# Shaping a nanobody against a DUF2835 domain

The nanobody covered a surface where two short helices, nearby loops and part of a β-sheet presented aromatic side chains among exposed backbone groups. This surface belonged to a DUF2835 domain-containing protein from Gammaproteobacteria.

Target sequence: MNQIVVDIHIDSEEVLKAYHGAEFVYAQALDGRRIRFPVNILWSFIGHDGIHGRFVITYNDHNKFERVERL

Starting nanobody: QVQLVESGGGLVQAGGSLRLSCAASGSIFGINGMGWYRQAPGKERELVAAIFDRGVALYADSVKGRFTISRDNAKNTVYLQMNSLKPEDTAVYYCNFVKFRDSFDSADRIAYWGKGTPVTVSS

In silico complex, binder last:
């Protein structure tokens, strides 16, 4: 299992774009790694101001998403 | 298979209100987003409102404060309350349900559409 920690700040306008079509988050992790993933990985964290927070993303060796946790 | 049926469209004078309904039949398993689009003649279809699994609703700037999206989970129905209507709101309104799959490599998305309900706002 692989973990990566990212700070995410996506406003509500960008979340609406993700509803409309495929949107990706491009982020640099706290450890310097760069990652790209679909916004839908963070779907349960959508609020009225968009998606904001520090997240731990867990995924397997086949790049299958396992879980996301807000710190 | 999900089938969506819109209702509630019609002719209304500017400043008036309409409530659109979208009833889903069939299995809604995995549906995690519901929304309303509109398309005026000669224009691109645009998303005006979406509601998500936890009940958060987001709106296009052009309709904020005037439109309210809501859902009734027991009836598998989504609503669009449209207040303070303007001639610019004249369009065919389409209901949309989406299923997003969890994939790190892709934003897999299946979308279901209604046939639309026309709304005309006269000055």
């Amino acid at each position: 299992m692989n973990q990566i920690v990212v700070d995410i700040h996506i406003d509500s306008e960008e979340v609406l774009k993700a509803y409309h079509g495929a949107e990706f988050v491009y982020a640099q992790a706290l450890d310097g790694r760069r990652i790209r993933f679909p916004v839908n990985i963070l779907w349960s964290f959508i609020g009225h101001d968009g998606i904001h927070g520090r997240f731990v993303i867990t995924y397997n060796d086949h790049n299958k998403f396992e879980r996301v946790e807000r710190l | 298979q999900v089938q969506l049926v819109e209702s509630g469209g019609g002719l209304v004078q500017a400043g008036g209100s309409l409530r659109l309904s979208c009833a889903a039949s069939g299995s809604i398993f995995g549906i995690n987003g519901m929304g309303w689009y509109r398309q005026a003649p000669g224009k691109e279809r645009e998303l005006v409102a979406a509601i998500f699994d936890r009940g958060v609703a987001l709106y296009a700037d052009s309709v904020k404060g005037r439109f309210t999206i809501s859902r009734d989970n027991a009836k598998n129905t989504v609503y669009l309350q449209m207040n303070s209507l303007k001639p610019e709101d004249t369009a065919v309104y389409y209901c949309n349900f989406v299923k997003f799959r969890d994939s790190f490599d892709s934003a897999d998305r299946i979308a279901y559409w209604g046939k639309g309900t026309p709304v005309t706002v006269s000055s």

All structures and substitution effects were computed, not measured. Numbering is sequential along each chain and follows no antibody scheme.

At the start, target Tyr19 lay among binder Gly35, Tyr37, Leu47, Ala50, Phe52, Asn96, Val98 and Phe100. The nanobody's second binding loop, CDR2, covered target Ile46 to His48, while CDR3 reached past target Asn40 to Phe65. Each step was compared with the working design, the best sequence up to that point.

## 1. Gly35→Leu/Ala50→Thr

Binder Gly35 made a backbone hydrogen bond to target Tyr19, and binder Ala50 lay against the same residue. For predicted binding, the pair was strongly detrimental. The variant could not be placed reliably on the target, perhaps because the larger side chains filled the space that the tyrosine needed.

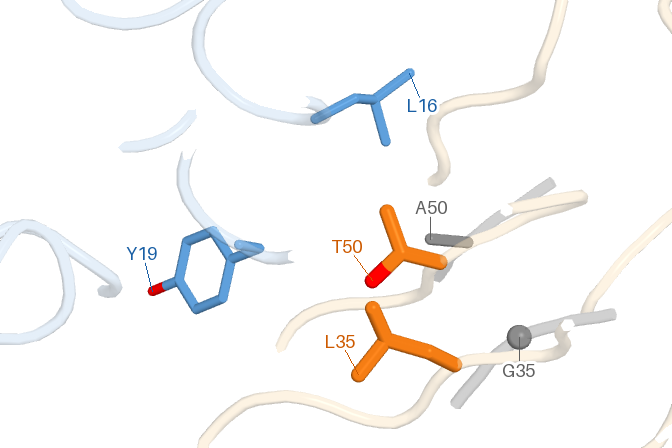
Gly35→Leu/Ala50→Thr near target Leu16 and Tyr19, with old side chains gray, new ones orange and target residues blue. These views use one predicted model apiece and draw its polar contacts as dashes; the description keeps to bonds found in a majority of the models.

## 2. Phe104→Thr/Ser106→Leu

In CDR3, Phe104 rested against target Phe37, Ile57, Tyr59 and Phe65, while Ser106 grazed target Phe24 and Pro38. The variant's modelled affinity declined. Thr104 kept only Phe65, and Leu106 settled against Phe24. A small, polar threonine probably covered too little of the hydrophobic patch for the leucine to compensate.

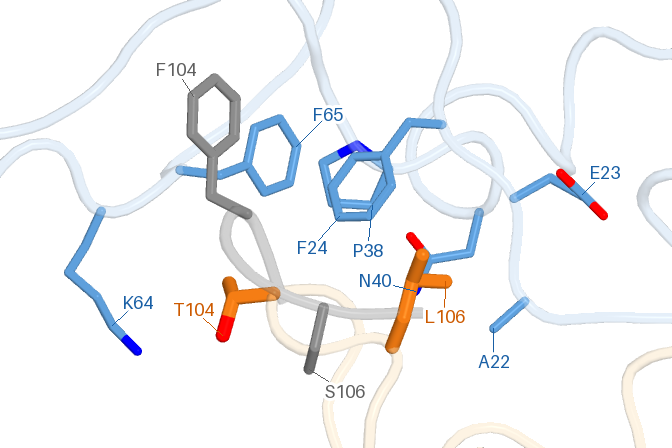
Phe104→Thr/Ser106→Leu near target Phe24, Pro38 and Phe65, with the old binder laid onto the new pose.

## 3. Leu58→Tyr/Phe104→Gln

Leu58 in CDR2 touched target Ser12, Val15, Leu16 and His48, and binder Phe104 occupied the patch around target Phe65. Predicted affinity went down sharply. Tyr58 hydrogen-bonded to the backbone of target Gly47 and Gly50, but Gln104 only brushed target Lys64 and Phe65. The lost hydrophobic contact may have outweighed the new bonds.

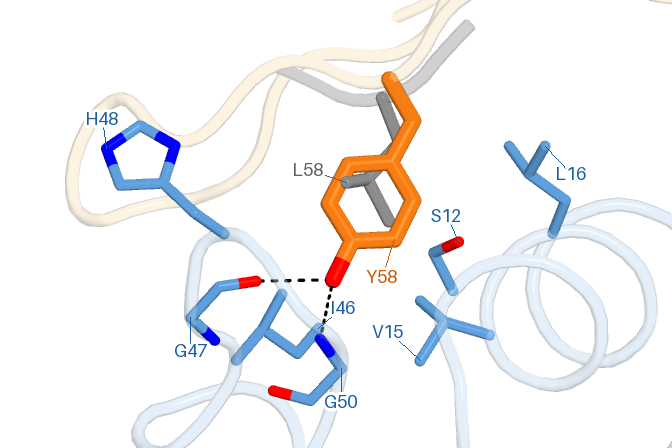
Leu58→Tyr near target Ser12, Val15, Leu16, Gly47 and Gly50.

## 4. Val98→Ala/Phe100→Leu/Phe104→Leu

In CDR3, Val98 touched target Tyr19, Phe100 spanned target Tyr19, Asn40 and Trp43, and Phe104 lay on the hydrophobic patch. In silico, the combination looked like a downgrade. Leu104 stayed on the patch, but neither Ala98 nor Leu100 reached Tyr19, and binder Asn32, Gly35 and Tyr37 lost hydrogen bonds. The smaller side chains may have loosened the enclosure around the target tyrosine.

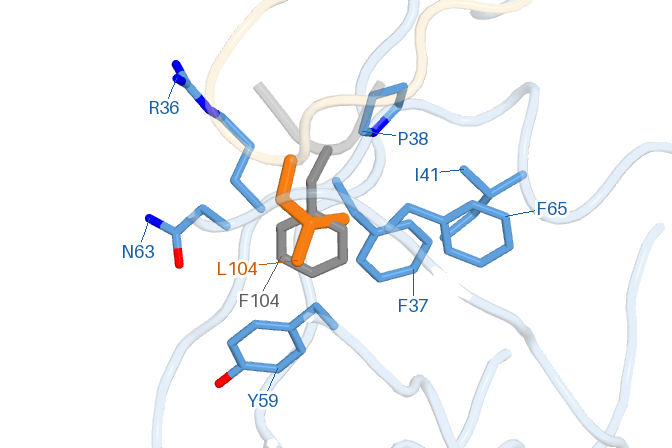
Phe104→Leu near target Phe37, Tyr59, Asn63 and Phe65.

## 5. Leu58→Tyr/Asn96→Pro

Binder Leu58 lay along the target's first helix, while Asn96 in CDR3 held target Tyr19 through packing and through backbone and side-chain hydrogen bonds. Binding dropped steeply, according to the model, and no dependable complex emerged. Proline lacks both a backbone NH and a polar side chain, so it plausibly disrupted those bonds.

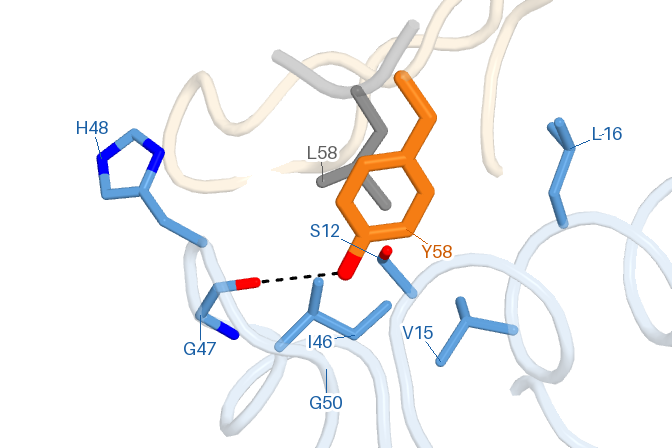
Leu58→Tyr beside target Ser12, Leu16, Ile46 and His48.

## 6. Phe52→Arg/Phe100→Leu/Asp105→Glu

Binder Phe52 and Phe100 both touched target Tyr19 and Trp43, whereas Asp105 only skirted target Phe24, Arg36 and Asn63. The substitutions were highly detrimental to predicted binding, and the binder's position became uncertain. Removing both rings and putting a charge in a hydrophobic cluster was a likely cause.

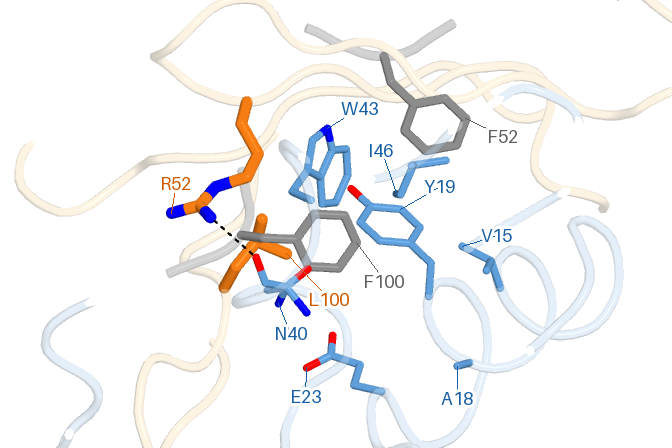
Phe52→Arg/Phe100→Leu near target Tyr19, Asn40, Trp43 and Ile46.

## 7. Arg54→Gln/Val98→Leu

Arg54 in CDR2 scarcely reached target Ser44, and binder Val98 touched target Tyr19. Computed affinity improved, and the variant became the working design. Gln54 hydrogen-bonded to the backbone of target Trp43 and Ile46, Leu98 stayed against Tyr19, and binder Arg109 gained bonds to target Ala18 and Asn40. Glutamine's amide, both donor and acceptor, seemed well suited to exposed backbone, although neither substitution was tested alone.

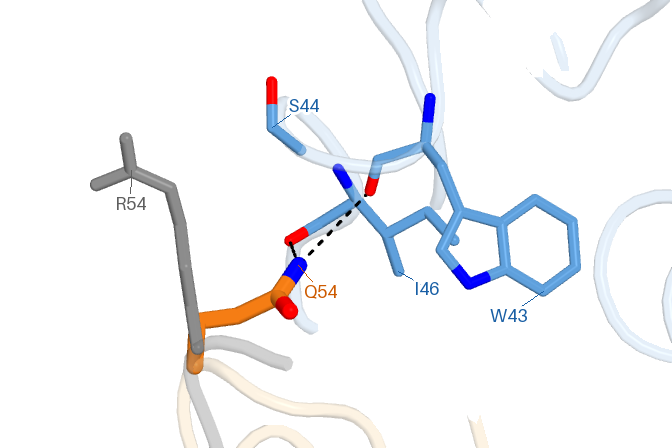
Arg54→Gln beside target Trp43, Ser44 and Ile46.

## 8. Asn96→Val/Ser106→Pro/Ala107→Ile

In the working design's CDR3, Asn96 bonded to target Tyr19, the Ser106 backbone bonded to target Asn40, and Ala107 touched target Ala22 and Phe24. Predicted affinity went far down, leaving no trustworthy arrangement to inspect. Valine cannot reproduce asparagine's side-chain hydrogen bond, and proline and isoleucine may also have distorted the loop.

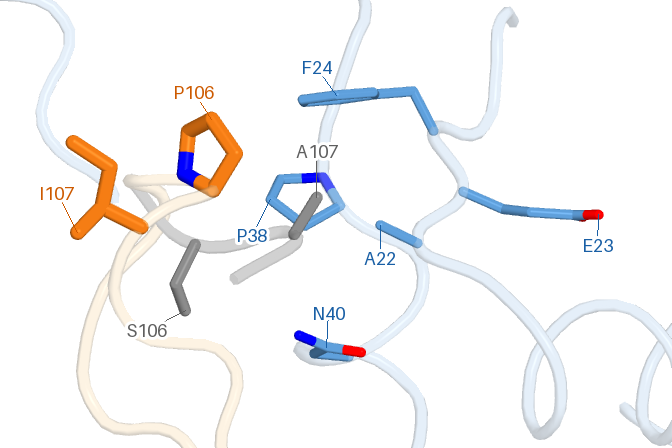
Ser106→Pro/Ala107→Ile near target Ala22, Phe24 and Asn40, with the variant laid onto the earlier design's pose.

## 9. Asp102→Leu/Phe104→Leu/Arg109→Lys

Binder Asp102 now had no stable contact, Phe104 touched target Phe65 and Glu66, and Arg109 bonded to target Asn40 and the backbone of Ala18, Tyr19 and Gly21. In silico, this looked like an upgrade, and all three substitutions were carried forward.

Leu102 lay against target Asn40, Ile41 and Phe65, and Leu104 against target Tyr59, Asn63 and Phe65. Lys109 kept the bonds to Ala18, Gly21 and Asn40 and touched target Trp43. Exchanging a carboxylate for a nonpolar group beside the hydrophobic patch probably contributed.

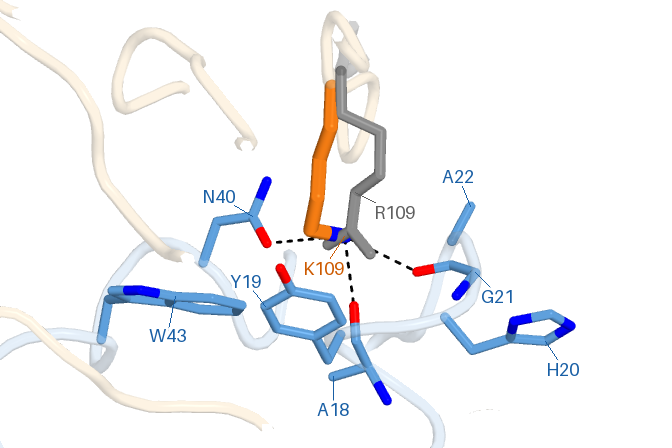
Arg109→Lys near target Ala18, Gly21, Asn40 and Trp43.

## 10. Phe52→Pro/Gln54→Asn/Leu102→Gly

Binder Phe52 touched target Tyr19, Trp43 and Ile46, Gln54 bonded to the adjacent target backbone, and Leu102 covered target Asn40, Ile41 and Phe65. Modelled binding dropped heavily, and the complex could not be predicted with confidence. Each side chain became smaller, which presumably withdrew contacts from several sites at once.

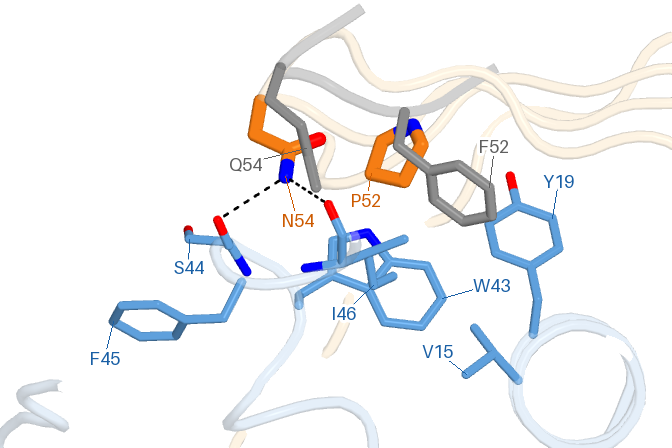
Phe52→Pro/Gln54→Asn near target Tyr19, Trp43 and Ile46.

## 11. Leu98→Ile/Asp108→Asn

In CDR3, Leu98 rested on target Tyr19, and Asp108 grazed target Asn40. The pair was beneficial for predicted binding and entered the working design. Ile98 touched target Trp43 as well as Tyr19, binder Lys109 shifted its packing from Trp43 to Tyr19, and Asn108 remained peripheral. Binder Asp61 also no longer lay close to the like-charged target Glu13. A better fit between the rings, reduced repulsion or both could have helped.

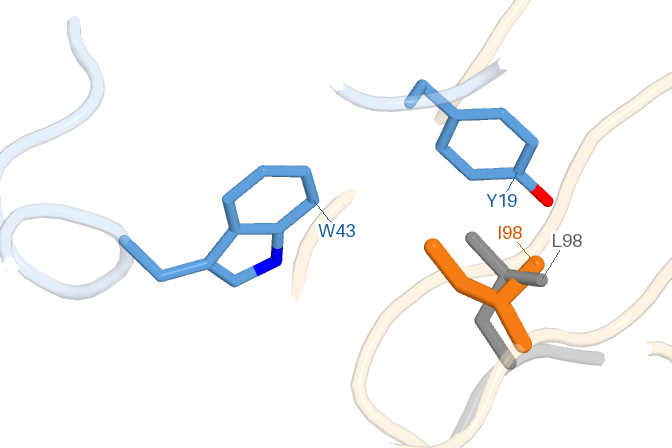
Leu98→Ile beside target Tyr19 and Trp43.

## 12. Gln54→Ile/Ser103→Val/Asn108→Ser

Binder Gln54 bonded to the backbone of target Trp43 and Ile46, while Ser103 and Asn108 made only glancing contacts. Computed affinity declined greatly. Ile54 touched target Ser44 and Ile46 without those bonds, Val103 stayed marginal, and Ser108 had no lasting contact. The missing bonds were a likely cause, along with the return of binder Asp61 toward target Glu13.

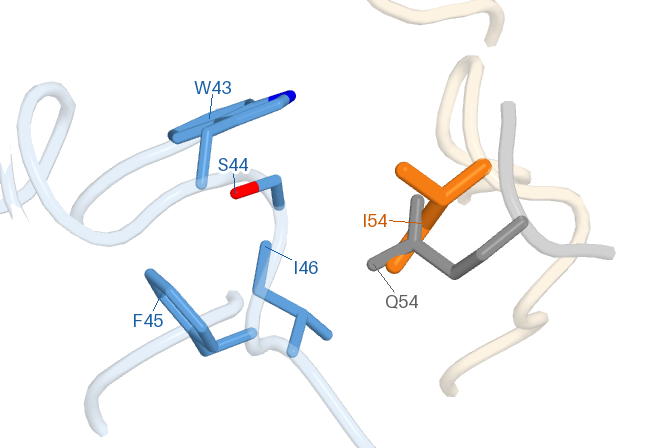
Gln54→Ile near target Trp43, Ser44 and Ile46.

## 13. Gln54→His/Leu58→Lys

In CDR2, Gln54 bonded to the target backbone, and Leu58 lay against target Ser12, Val15, Leu16 and His48. Predicted affinity went down. His54 merely brushed target Ser44. Lys58 bonded to target Ser12 and the backbone of Gly47 and His48, but gave up Val15 and Leu16. Its polar contacts apparently did not repay the losses at the two positions.

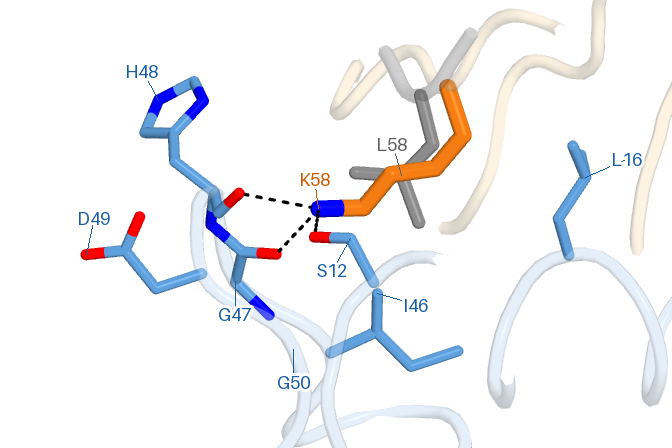
Leu58→Lys near target Ser12, Leu16, Gly47 and His48.

## 14. Ala57→Tyr/Phe97→Glu

Binder Ala57 lightly touched target His48, and binder Phe97 hardly met target Tyr19. In silico, the pair looked like a severe downgrade, with no reliable binding geometry. The original contacts did not explain this. Position 97 probably faced the nanobody's own core, where a charge would be poorly tolerated.

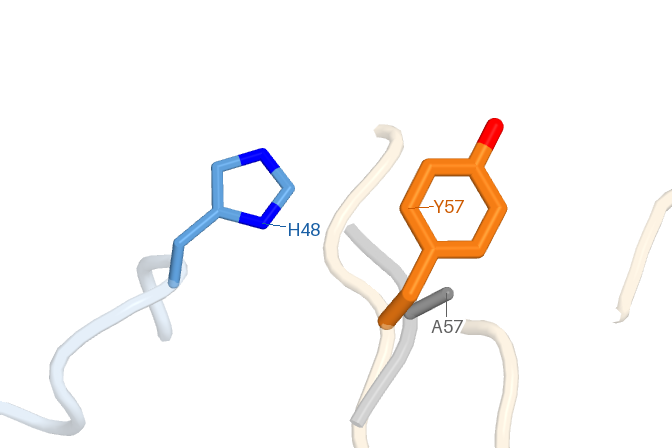
Ala57→Tyr beside target His48, with the variant laid onto the earlier design's pose.

## 15. Asn32→His/Asp105→Asn

Asn32 in CDR1 made a backbone hydrogen bond to target Trp43, while binder Asp105 skimmed target Phe24 and Pro38. Binding dropped, according to the model. His32 lay against Trp43 without the bond, and Asn105 stayed peripheral. The tryptophan exchanged binder Phe52 and Ile98 for Asp53 and Leu102 as neighbors, suggesting that it was less favorably seated.

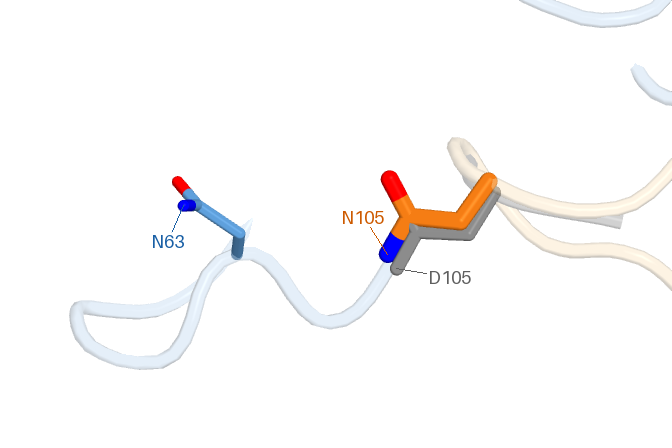
Asp105→Asn beside target Asn63.

## 16. Gly33→Arg/Phe100→Ser

Gly33 in CDR1 made little contact with target Tyr19, and binder Phe100 covered target Asn40 and Trp43. The pair was strongly detrimental to computed binding. Arg33 bonded to the Tyr19 backbone and touched both target rings, but Ser100 scarcely reached Asn40, and binder Asn32 and Ile98 lost their hold on Trp43. Arginine probably could not replace the earlier packing around the tryptophan.

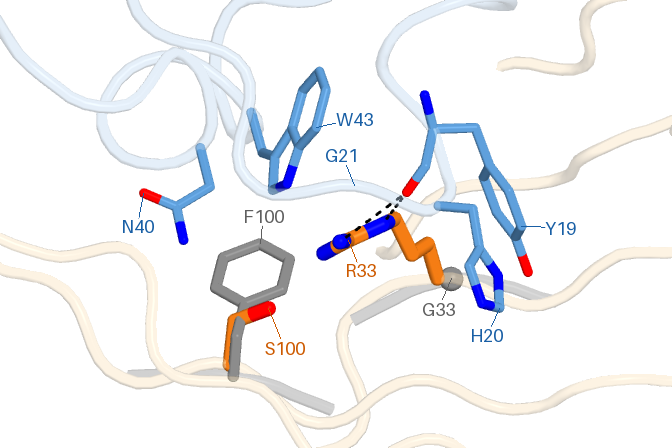
Gly33→Arg/Phe100→Ser near target Tyr19, Asn40 and Trp43.

## 17. Phe97→Leu/Leu104→Ile

Binder Phe97 grazed target Tyr19, and Leu104 rested on target Tyr59 and Phe65. Modelled affinity declined sharply. Leu97 remained marginal, while Ile104 only skimmed the hydrophobic patch. Isoleucine branches closer to the backbone than leucine and may have fitted poorly there, although an internal effect of Leu97 could not be excluded.

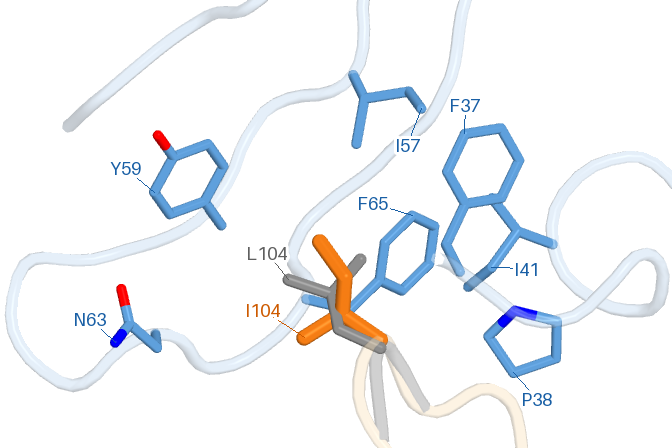
Leu104→Ile near target Phe37, Ile57, Tyr59 and Phe65.

## 18. Tyr59→Pro/Phe97→Leu/Leu102→Val

The binder's Tyr59 and Phe97 brushed target Leu16 and Tyr19, respectively, and Leu102 touched target Asn40, Ile41 and Phe65. Predicted affinity went down. Pro59 and Leu97 stayed marginal, Val102 no longer reached Asn40, and binder Asn96 lost its backbone bond to Tyr19. Shorter reach and disturbed supporting strands may both have mattered.

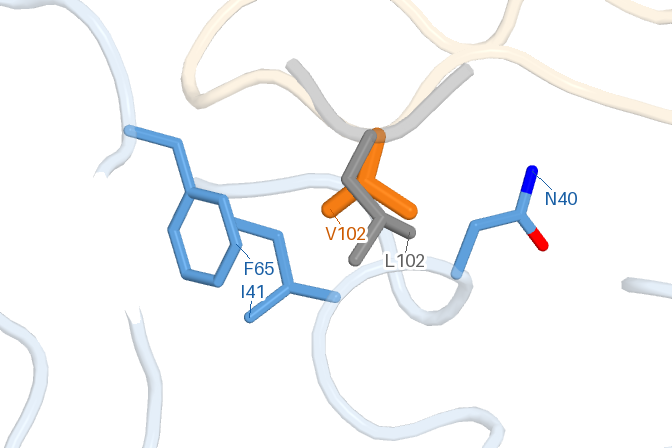
Leu102→Val near target Asn40, Ile41 and Phe65.

## The resulting design

The best design came from step 11 and carried Arg54→Gln/Val98→Ile/Asp102→Leu/Phe104→Leu/Asp108→Asn/Arg109→Lys. Its interface was modelled with confidence, and its predicted binding was far better than that of the starting nanobody.

Final sequence: QVQLVESGGGLVQAGGSLRLSCAASGSIFGINGMGWYRQAPGKERELVAAIFDQGVALYADSVKGRFTISRDNAKNTVYLQMNSLKPEDTAVYYCNFIKFRLSLDSANKIAYWGKGTPVTVSS

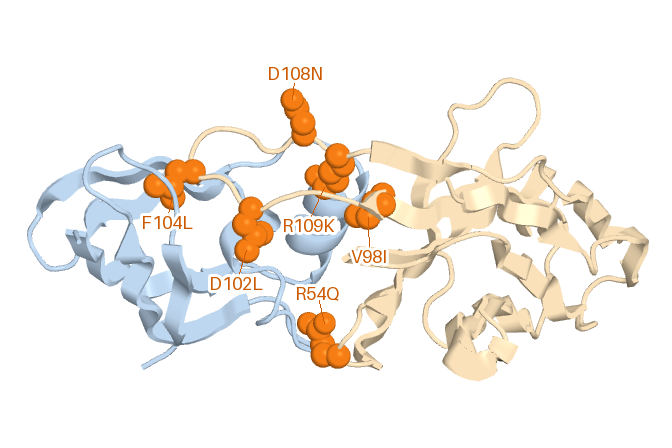
The final complex, with the target pale blue, the binder pale orange and side chains that differ from the start as orange spheres.

## What the target asked of a binder

Because substitutions came in groups, preferences at single positions remained inferences. The predictions favored a close enclosure for target Tyr19: small binder residues at 35 and 50, a hydrogen-bonding Asn96, and walls formed by Tyr37, Leu47, Phe52 and Ile98. Target Trp43 was best served by binder Phe52, Ile98 and an aromatic Phe100, together with the backbone bond from Asn32.

On exposed target backbone, the favored design used polar side chains of suitable reach, Gln54 and Lys109. On nonpolar surfaces it used leucines, at binder position 58 against the first helix and at 102 and 104 around target Phe65.

The predictions disfavored variants that crowded the tyrosine pocket, replaced Asn96, removed the rings at 52 or 100, shortened Leu102, or put a polar or β-branched residue at 104. Variants that introduced proline, or placed a charge at hydrophobic positions 52, 58 or 97, also fared poorly. New hydrogen bonds were generally a poor exchange for lost hydrophobic packing.